# Minibinder design against a Photobacterium putative acetyltransferase

Target sequence: MITIKPAQSIDQNAIAQLHATSWQAVYAGLLDEQYLSKGVFSERGTIWQHRFSQPSANQRIFVASEQKKLLGFICIYLDQSDAQGTLIENLHVDTGTKGKGVGKALLQHAARVIQAEASHNGAYLEVLSQNVSAQRFYDYFGGNPVLSQQWQAPEGSLVDELVYQWEQIATILER

Starting design: MVEDKSLEELEALYEEQRKKMPPALFEDMTKEERAYYIAVKKAYLDKKYGDFEGLEDPYERSR

A model of the two together, with the target as the first chain:
Amino acid sequence: MITIKPAQSIDQNAIAQLHATSWQAVYAGLLDEQYLSKGVFSERGTIWQHRFSQPSANQRIFVASEQKKLLGFICIYLDQSDAQGTLIENLHVDTGTKGKGVGKALLQHAARVIQAEASHNGAYLEVLSQNVSAQRFYDYFGGNPVLSQQWQAPEGSLVDELVYQWEQIATILER
Amino acid sequence: MVEDKSLEELEALYEEQRKKMPPALFEDMTKEERAYYIAVKKAYLDKKYGDFEGLEDPYERSR
């Protein structure tokens, strides 16, 4: 049985590891190979240490687990943008759990939290322009690409991304 | 009408729309263009995936 709960400090290292491993796969060929092979783990570890030790008031992190194994996580920042609402900063699912609907469960959980706690009804995220699978997933939940931009990765590379937006996160729950 | 199109027709329209996104921003569309864009996307994904079955979970974001 998959459970979704607020992340605790004990989850920090598992989240950092999953995040870094996900980036190794996603950014292969896009980011510096030395960074992806090794540096990404230290760099993501530092990011997650900060997020757990000094969380902002609008930060919310949830984990999906089965039998104490981390299956995925989502990190959001409530009302981060006056124009677009809550930022969905990260949504990552372990590749070994395909077909279990972990990404859907995490996204819909976040949508319920946004409805309960945020002032703004909307949400947004950034997704790689070349990540067709993720874009299809967000399209399914009613998101729309509203902006093209470049993101400078931690090691300095420029990466093309789309900003996906939900004007009302209730749309996510209607699927 | 979008409702009358086959899965193959909807897939072609959806993929054409997706390929145009990096320079053709949603915010630059007219109200009618946005409505059509959304309608194609919803019709395709409803017909292809039904109640989510077969749709892969994302395992990455740019950040």

The structures and binding effects described here are a model's predictions, presumably reasonable but not measured.

## The helical face and the binder's tail

Trial 1 combined R18K, F26I and Y49Q and was predicted to be neutral. In helix 1, K18 kept the contact with target V132 and added a salt bridge to target D139. In helix 2, I26 stayed against target N144 and V146 and gained a backbone hydrogen bond to P145. Loop residue Q49, however, lost most of the tyrosine's contact with target R136 and Y140. Gains and losses may have cancelled, and the starting design remained the current lead.

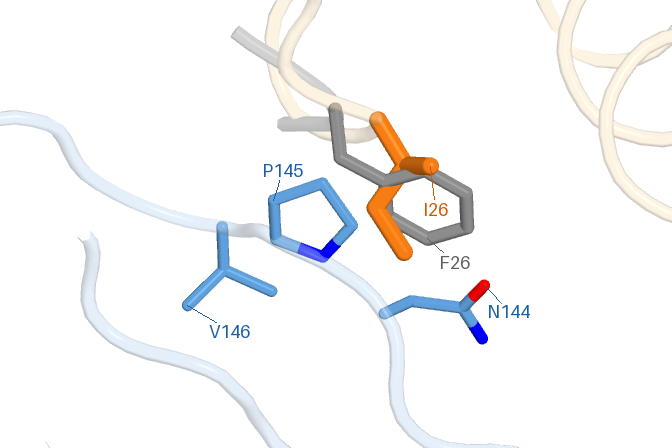
F26I beside target N144, P145 and V146, with the old side chain gray, the new one orange and target residues blue. Each close-up shows one of several predicted models, with close polar atoms joined by dashes; a bond that most other predictions lack is treated as absent in the text.

With M21I, E27L, D57N and S62D in trial 2, computed binding fell sharply. The original residues had touched target P145, V146, the G101–G103 stretch and Y27, respectively. The variant could not be placed reliably on the target, so its contacts offered no explanation.

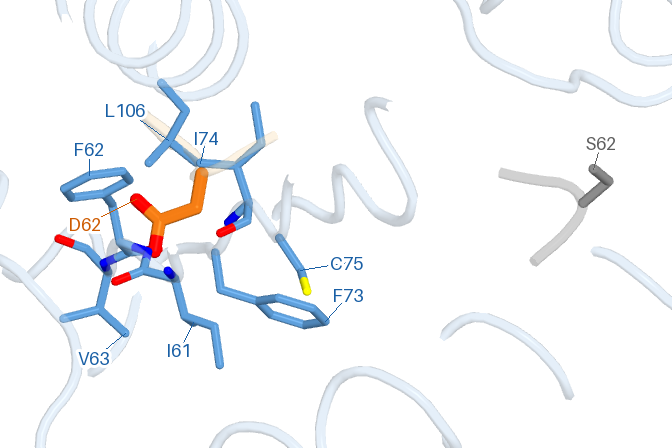
S62D laid onto the earlier design's pose, near target I61, F62, V63, F73, I74, C75 and L106.

Trial 3 introduced F26Y, E27K and F52G, which together were predicted to stabilize the complex. Y26 preserved the ring's contacts with target N144 and V146 and added a hydrogen bond to N144, while K27 only grazed the target. G52 gave up the phenylalanine's contacts with target K104, F137, Y140 and F141, but its backbone hydrogen-bonded to Y140. Glycine may have let the loop settle closer, though no replacement was isolated. This became the current lead.

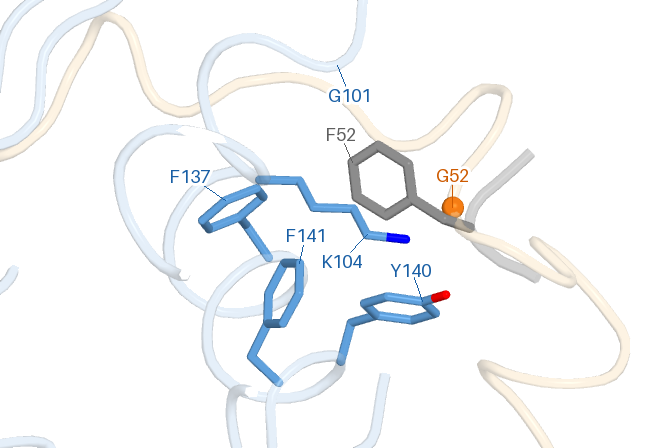
F52G near target G101, K104, F137, Y140 and F141.

In trial 4, D46E, L55F and R61K were expected to hurt. E46 in helix 3 retained the salt bridge to target R175, and loop residue F55 added target R136 to the leucine's partners, F137 and Y140. In the tail, K61 lost the arginine's contact with target L91 and its backbone hydrogen bond to H92. The bond from binder G52 to target Y140 also disappeared, and these losses may have outweighed the gain.

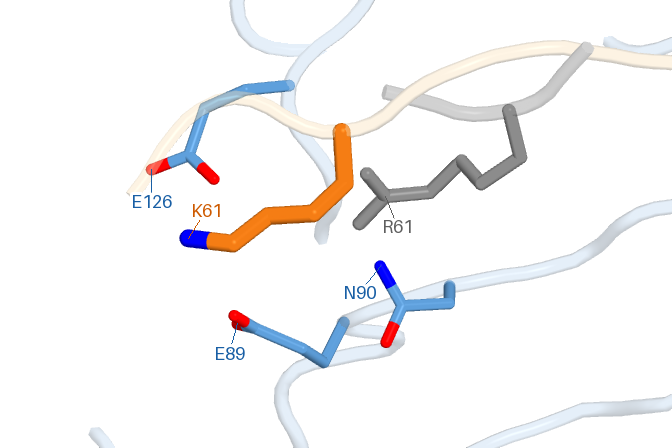
R61K near target E89, N90 and E126, with the old binder laid onto the new pose.

The trial 5 pair, K27G and L55W, was predicted to be strongly deleterious. G27 lost an already faint contact, and glycine tends to weaken helices. W55 reached target R136 as well as F137 and Y140, while binder L45 and Y49 lost touch with R136. The large ring may have crowded its neighbors.

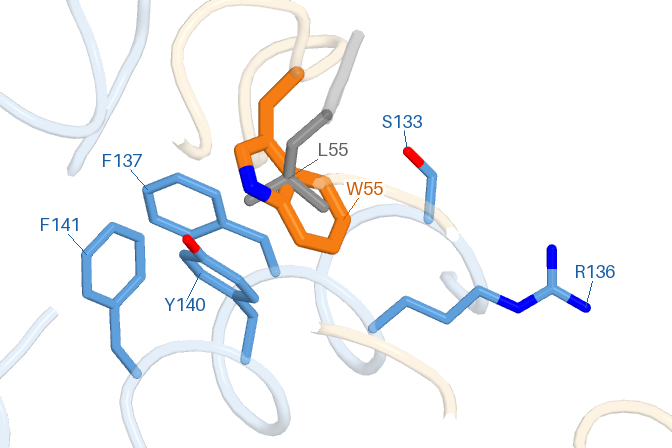
L55W among target S133, R136, F137, Y140 and F141.

## Around target L91, G103 and D139

Trial 6 brought D28N, Y49F, E60S and R61G, and computed binding went up. Position 28 had no lasting target contact either way, and F49 kept the tyrosine's contacts with target R136 and Y140. S60 added a hydrogen bond to target H92. G61 formed backbone hydrogen bonds with target L91 and Y138, and binder S62 gained bonds to L91 and H92. Smaller residues plausibly let the tail's main chain approach the target strand. All four replacements entered the current lead.

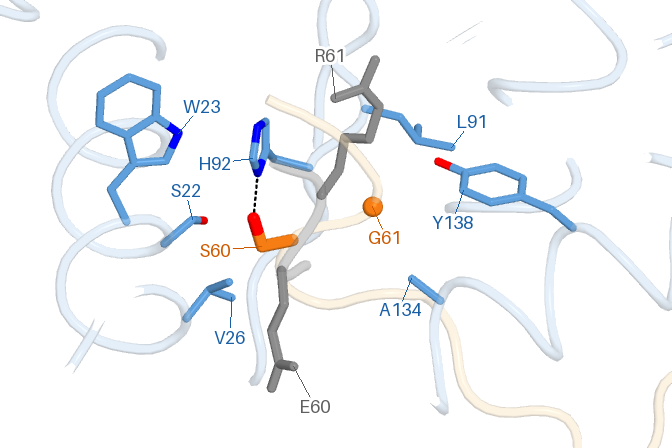
R61G and E60S near target S22, W23, V26, L91, H92, A134 and Y138.

Y26T, G52E and P58Y, in trial 7, were predicted to destabilize the complex severely. T26 traded the hydrogen bond to target N144 for bonds to the P145 backbone. E52 gained a salt bridge to target K104 but lost its backbone bond to Y140. Y58 kept target F137 and reached V93, yet left L91 and A134, while binder D57 lost its bond to target V102. A compact proline may suit this hydrophobic patch better than a long aromatic side chain.

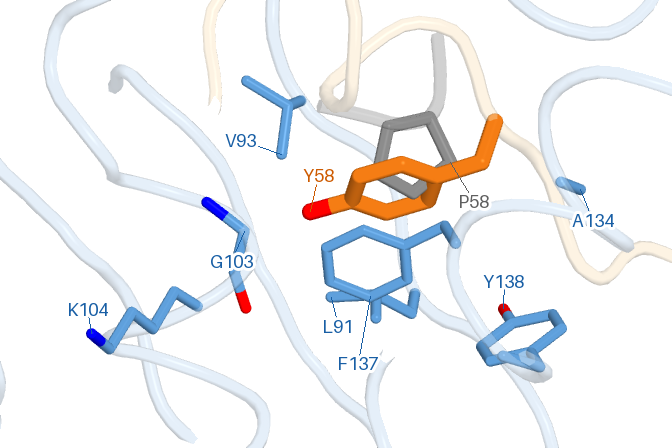
P58Y among target L91, V93, G103, K104, A134, F137 and Y138.

Computed binding went down in trial 8 with Y14R, K42R and D57E. R14 swapped the tyrosine's hydrogen bond and close contact with target D139 for a salt bridge, and R42 only brushed target E174 and R175. E57 still bonded to the target backbone at V102 and G103, and added K104, but drew away from V93. Binder P58 lost target L91, suggesting that the longer acid shifted the tail.

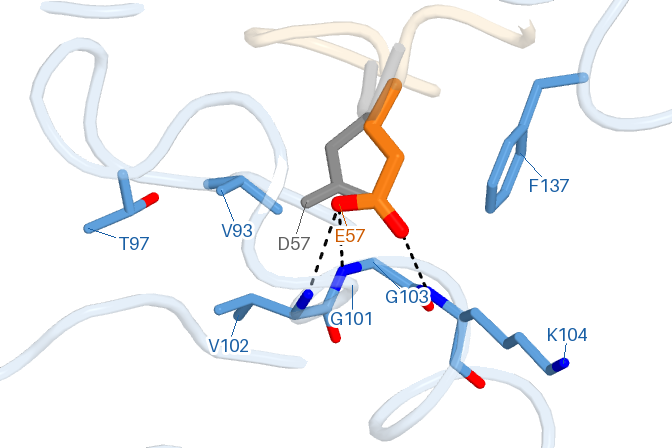
D57E near target V93, T97, G101, V102, G103, K104 and F137.

Trial 9 paired Y14M with Y59H and was expected to hurt badly. M14 lost the tyrosine's hold on target D139 altogether, and binder R18 left target V132. H59 kept its contacts with target S22 and T95 and bonded to the V93 backbone, but no longer reached A25. As in trial 8, helix 1 appeared to loosen without Y14, though that replacement was never tested alone.

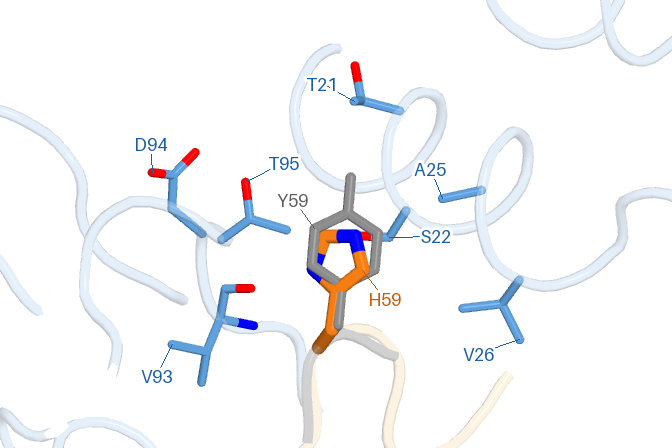
Y59H near target T21, S22, A25, V26, V93, D94 and T95.

## Around target P145, Y140 and S22

For P23Y and D46W in trial 10, computed binding hardly moved. Y23, in helix 2, gave up the proline's contacts with target P145, L147 and L162, although binder M21 and L25 picked up P145 and L147. W46 exchanged the salt bridge to target R175 for contact with R175 and Y140, plus a hydrogen bond to the Y140 backbone. These may have compensated, and the current lead was unchanged.

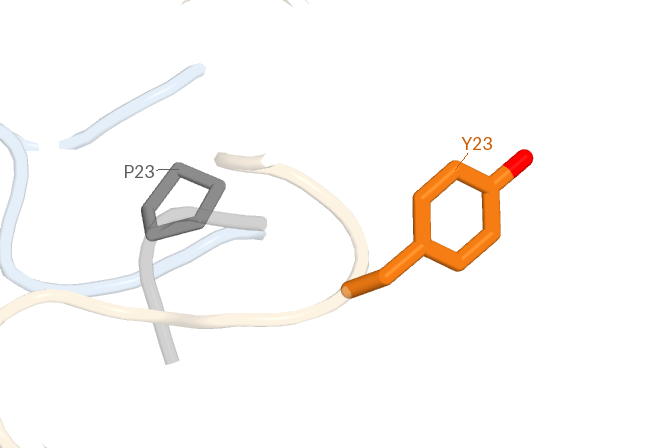
P23Y with the old binder laid onto the new pose and no target residue close enough to draw.

Trial 11, with G50P and S60A, was predicted to be beneficial. P50 lost the glycine's backbone hydrogen bond to target Y140. A60 lost the bond to target H92 but rested against S22 as well as V26, and binder P58 gained target V93 and G103 while leaving A134. The contacts did not clearly explain the gain; proline may have stiffened the loop, or alanine may have fitted more snugly. Both joined the current lead.

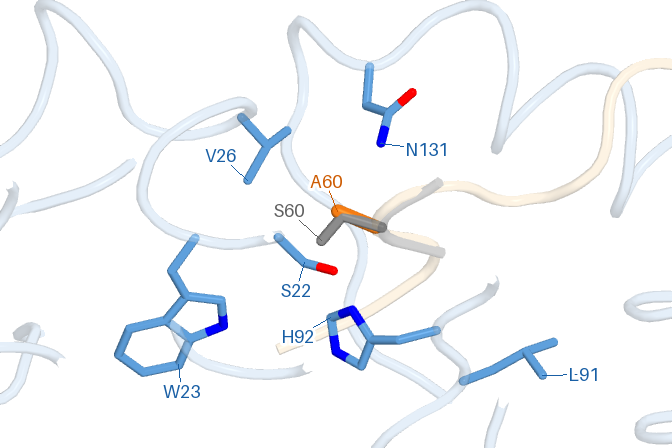
S60A near target S22, W23, V26, L91, H92 and N131.

L45D and D46E in trial 12 sent computed binding steeply down. L45, in helix 3, had lain across target R136, D139 and Y140. D45 kept only Y140 of these and formed a salt bridge with target R175, which E46 now scarcely reached. Placing a carboxylate where leucine had covered the surface beside acidic D139 was a plausible cause.

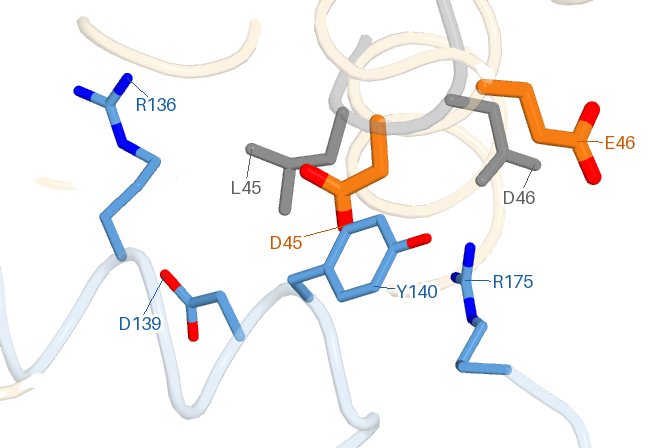
L45D and D46E near target R136, D139, Y140 and R175.

In trial 13, K41I and L55V were predicted to be highly deleterious. K41, in helix 3, had made a salt bridge to target D139 and hydrogen bonds to N144 and the G143 backbone. Isoleucine, lacking the amine, merely touched D139, and a new bridge from binder R18 did not rescue the design. V55 kept the leucine's partners, so losing the lysine was the likelier cause.

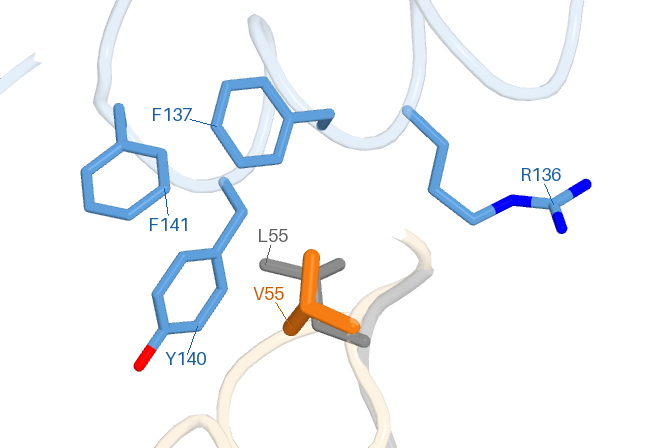
L55V beside target R136, F137, Y140 and F141.

## The interface edge and the end of the tail

Trial 14 tested A24F, I38R and A60G, with no clear change in predicted stability. F24 in helix 2 remained peripheral, and R38 in helix 3 made firmer contact with target N144. G60 lost the alanine's contact with target V26 but made backbone hydrogen bonds to S22 and N131. The tail seemed to tolerate glycine here, but the current lead stood.

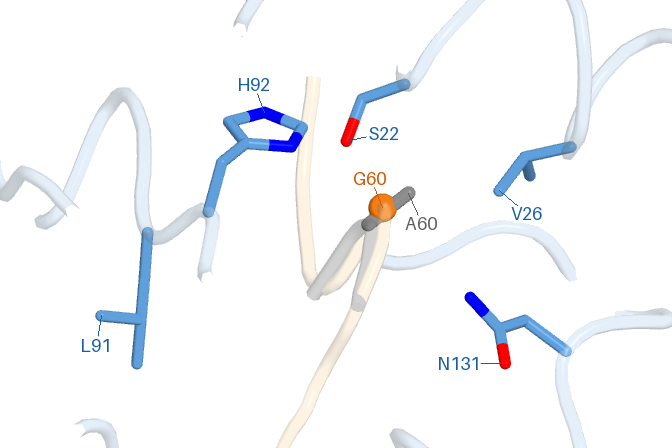
A60G near target S22, V26, L91, H92 and N131.

The combination of P23W and D46W in trial 15 was expected neither to help nor to hurt. W23 touched target S148 in place of P145, V146, L147 and L162, while W46 again lay against target Y140 and R175. As in trial 10, neither the proline nor the aspartate's salt bridge appeared essential when both gave way to aromatics.

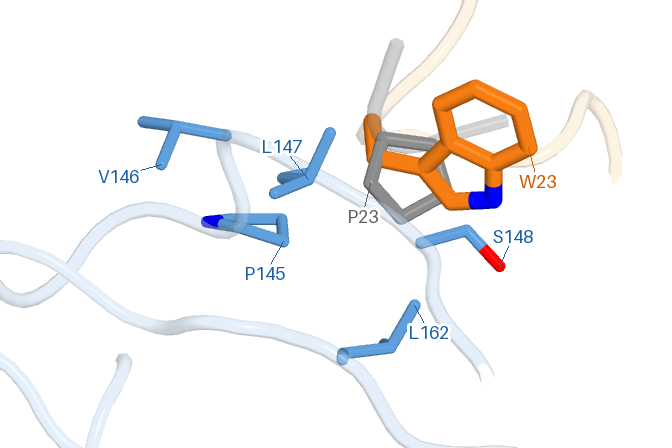
P23W near target P145, V146, L147, S148 and L162.

Trial 16 rebuilt the tail with P58Q, A60D, S62H and R63I and was predicted to destabilize the complex. Q58 lost the proline's contacts with target L91, V93, G103 and F137, and D60 only skimmed the target. H62 gained contacts with target N90, L125 and V127, but I63 lost the salt bridge to target E161. Polar side chains at 58 and 60 may have unseated the tail.

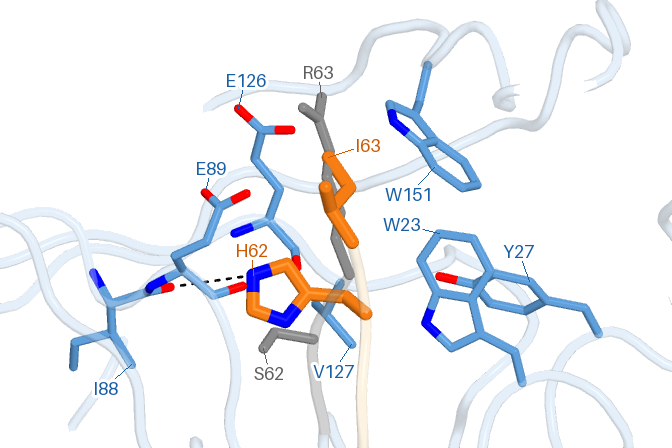
R63I and S62H near target W23, Y27, I88, E89, E126, V127 and W151.

## What the target wants

The best design came from trial 11 and carried F26Y, E27K, D28N, Y49F, G50P, F52G, E60A and R61G. Its predicted binding was far better than that of the starting design, with a confidently modelled interface.

Final design: MVEDKSLEELEALYEEQRKKMPPALYKNMTKEERAYYIAVKKAYLDKKFPDGEGLEDPYAGSR

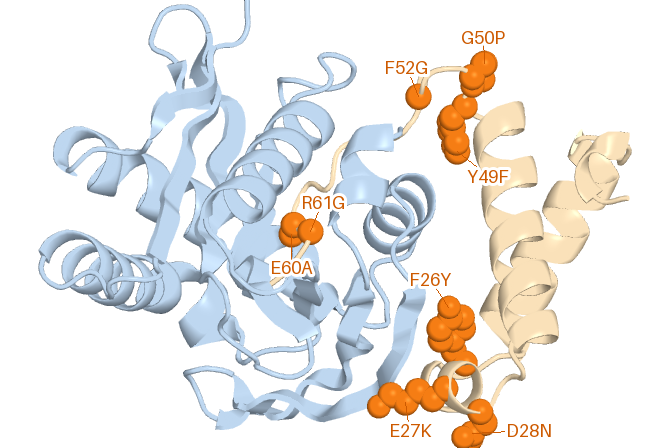
The final complex, with the target pale blue, the binder pale orange and side chains that differ from the start as orange spheres.

On the binder's helices, the predictions favored Y14 and K41 around target D139, leucine at 45 across target R136, D139 and Y140, and Y26 against target N144 and V146. In the loop they favored glycine at 52 and leucine at 55, beside target F137 and Y140.

In the tail they favored a short acid at 57 near target G103, proline at 58 against target L91, V93 and F137, tyrosine at 59, and small residues at 60 and 61 that leave the backbone free to hydrogen-bond. S62 bonded to the target strand at E89 and L91, and R63 paired with target E161. Binder positions 23, 24, 38 and 46 appeared more tolerant.

Since replacements always came in groups, these preferences are inferences. The predictions argued against removing Y14 or K41, charging position 45, resizing L55, and putting bulky or polar side chains at 58, even when the variant gained a salt bridge or extra contacts elsewhere.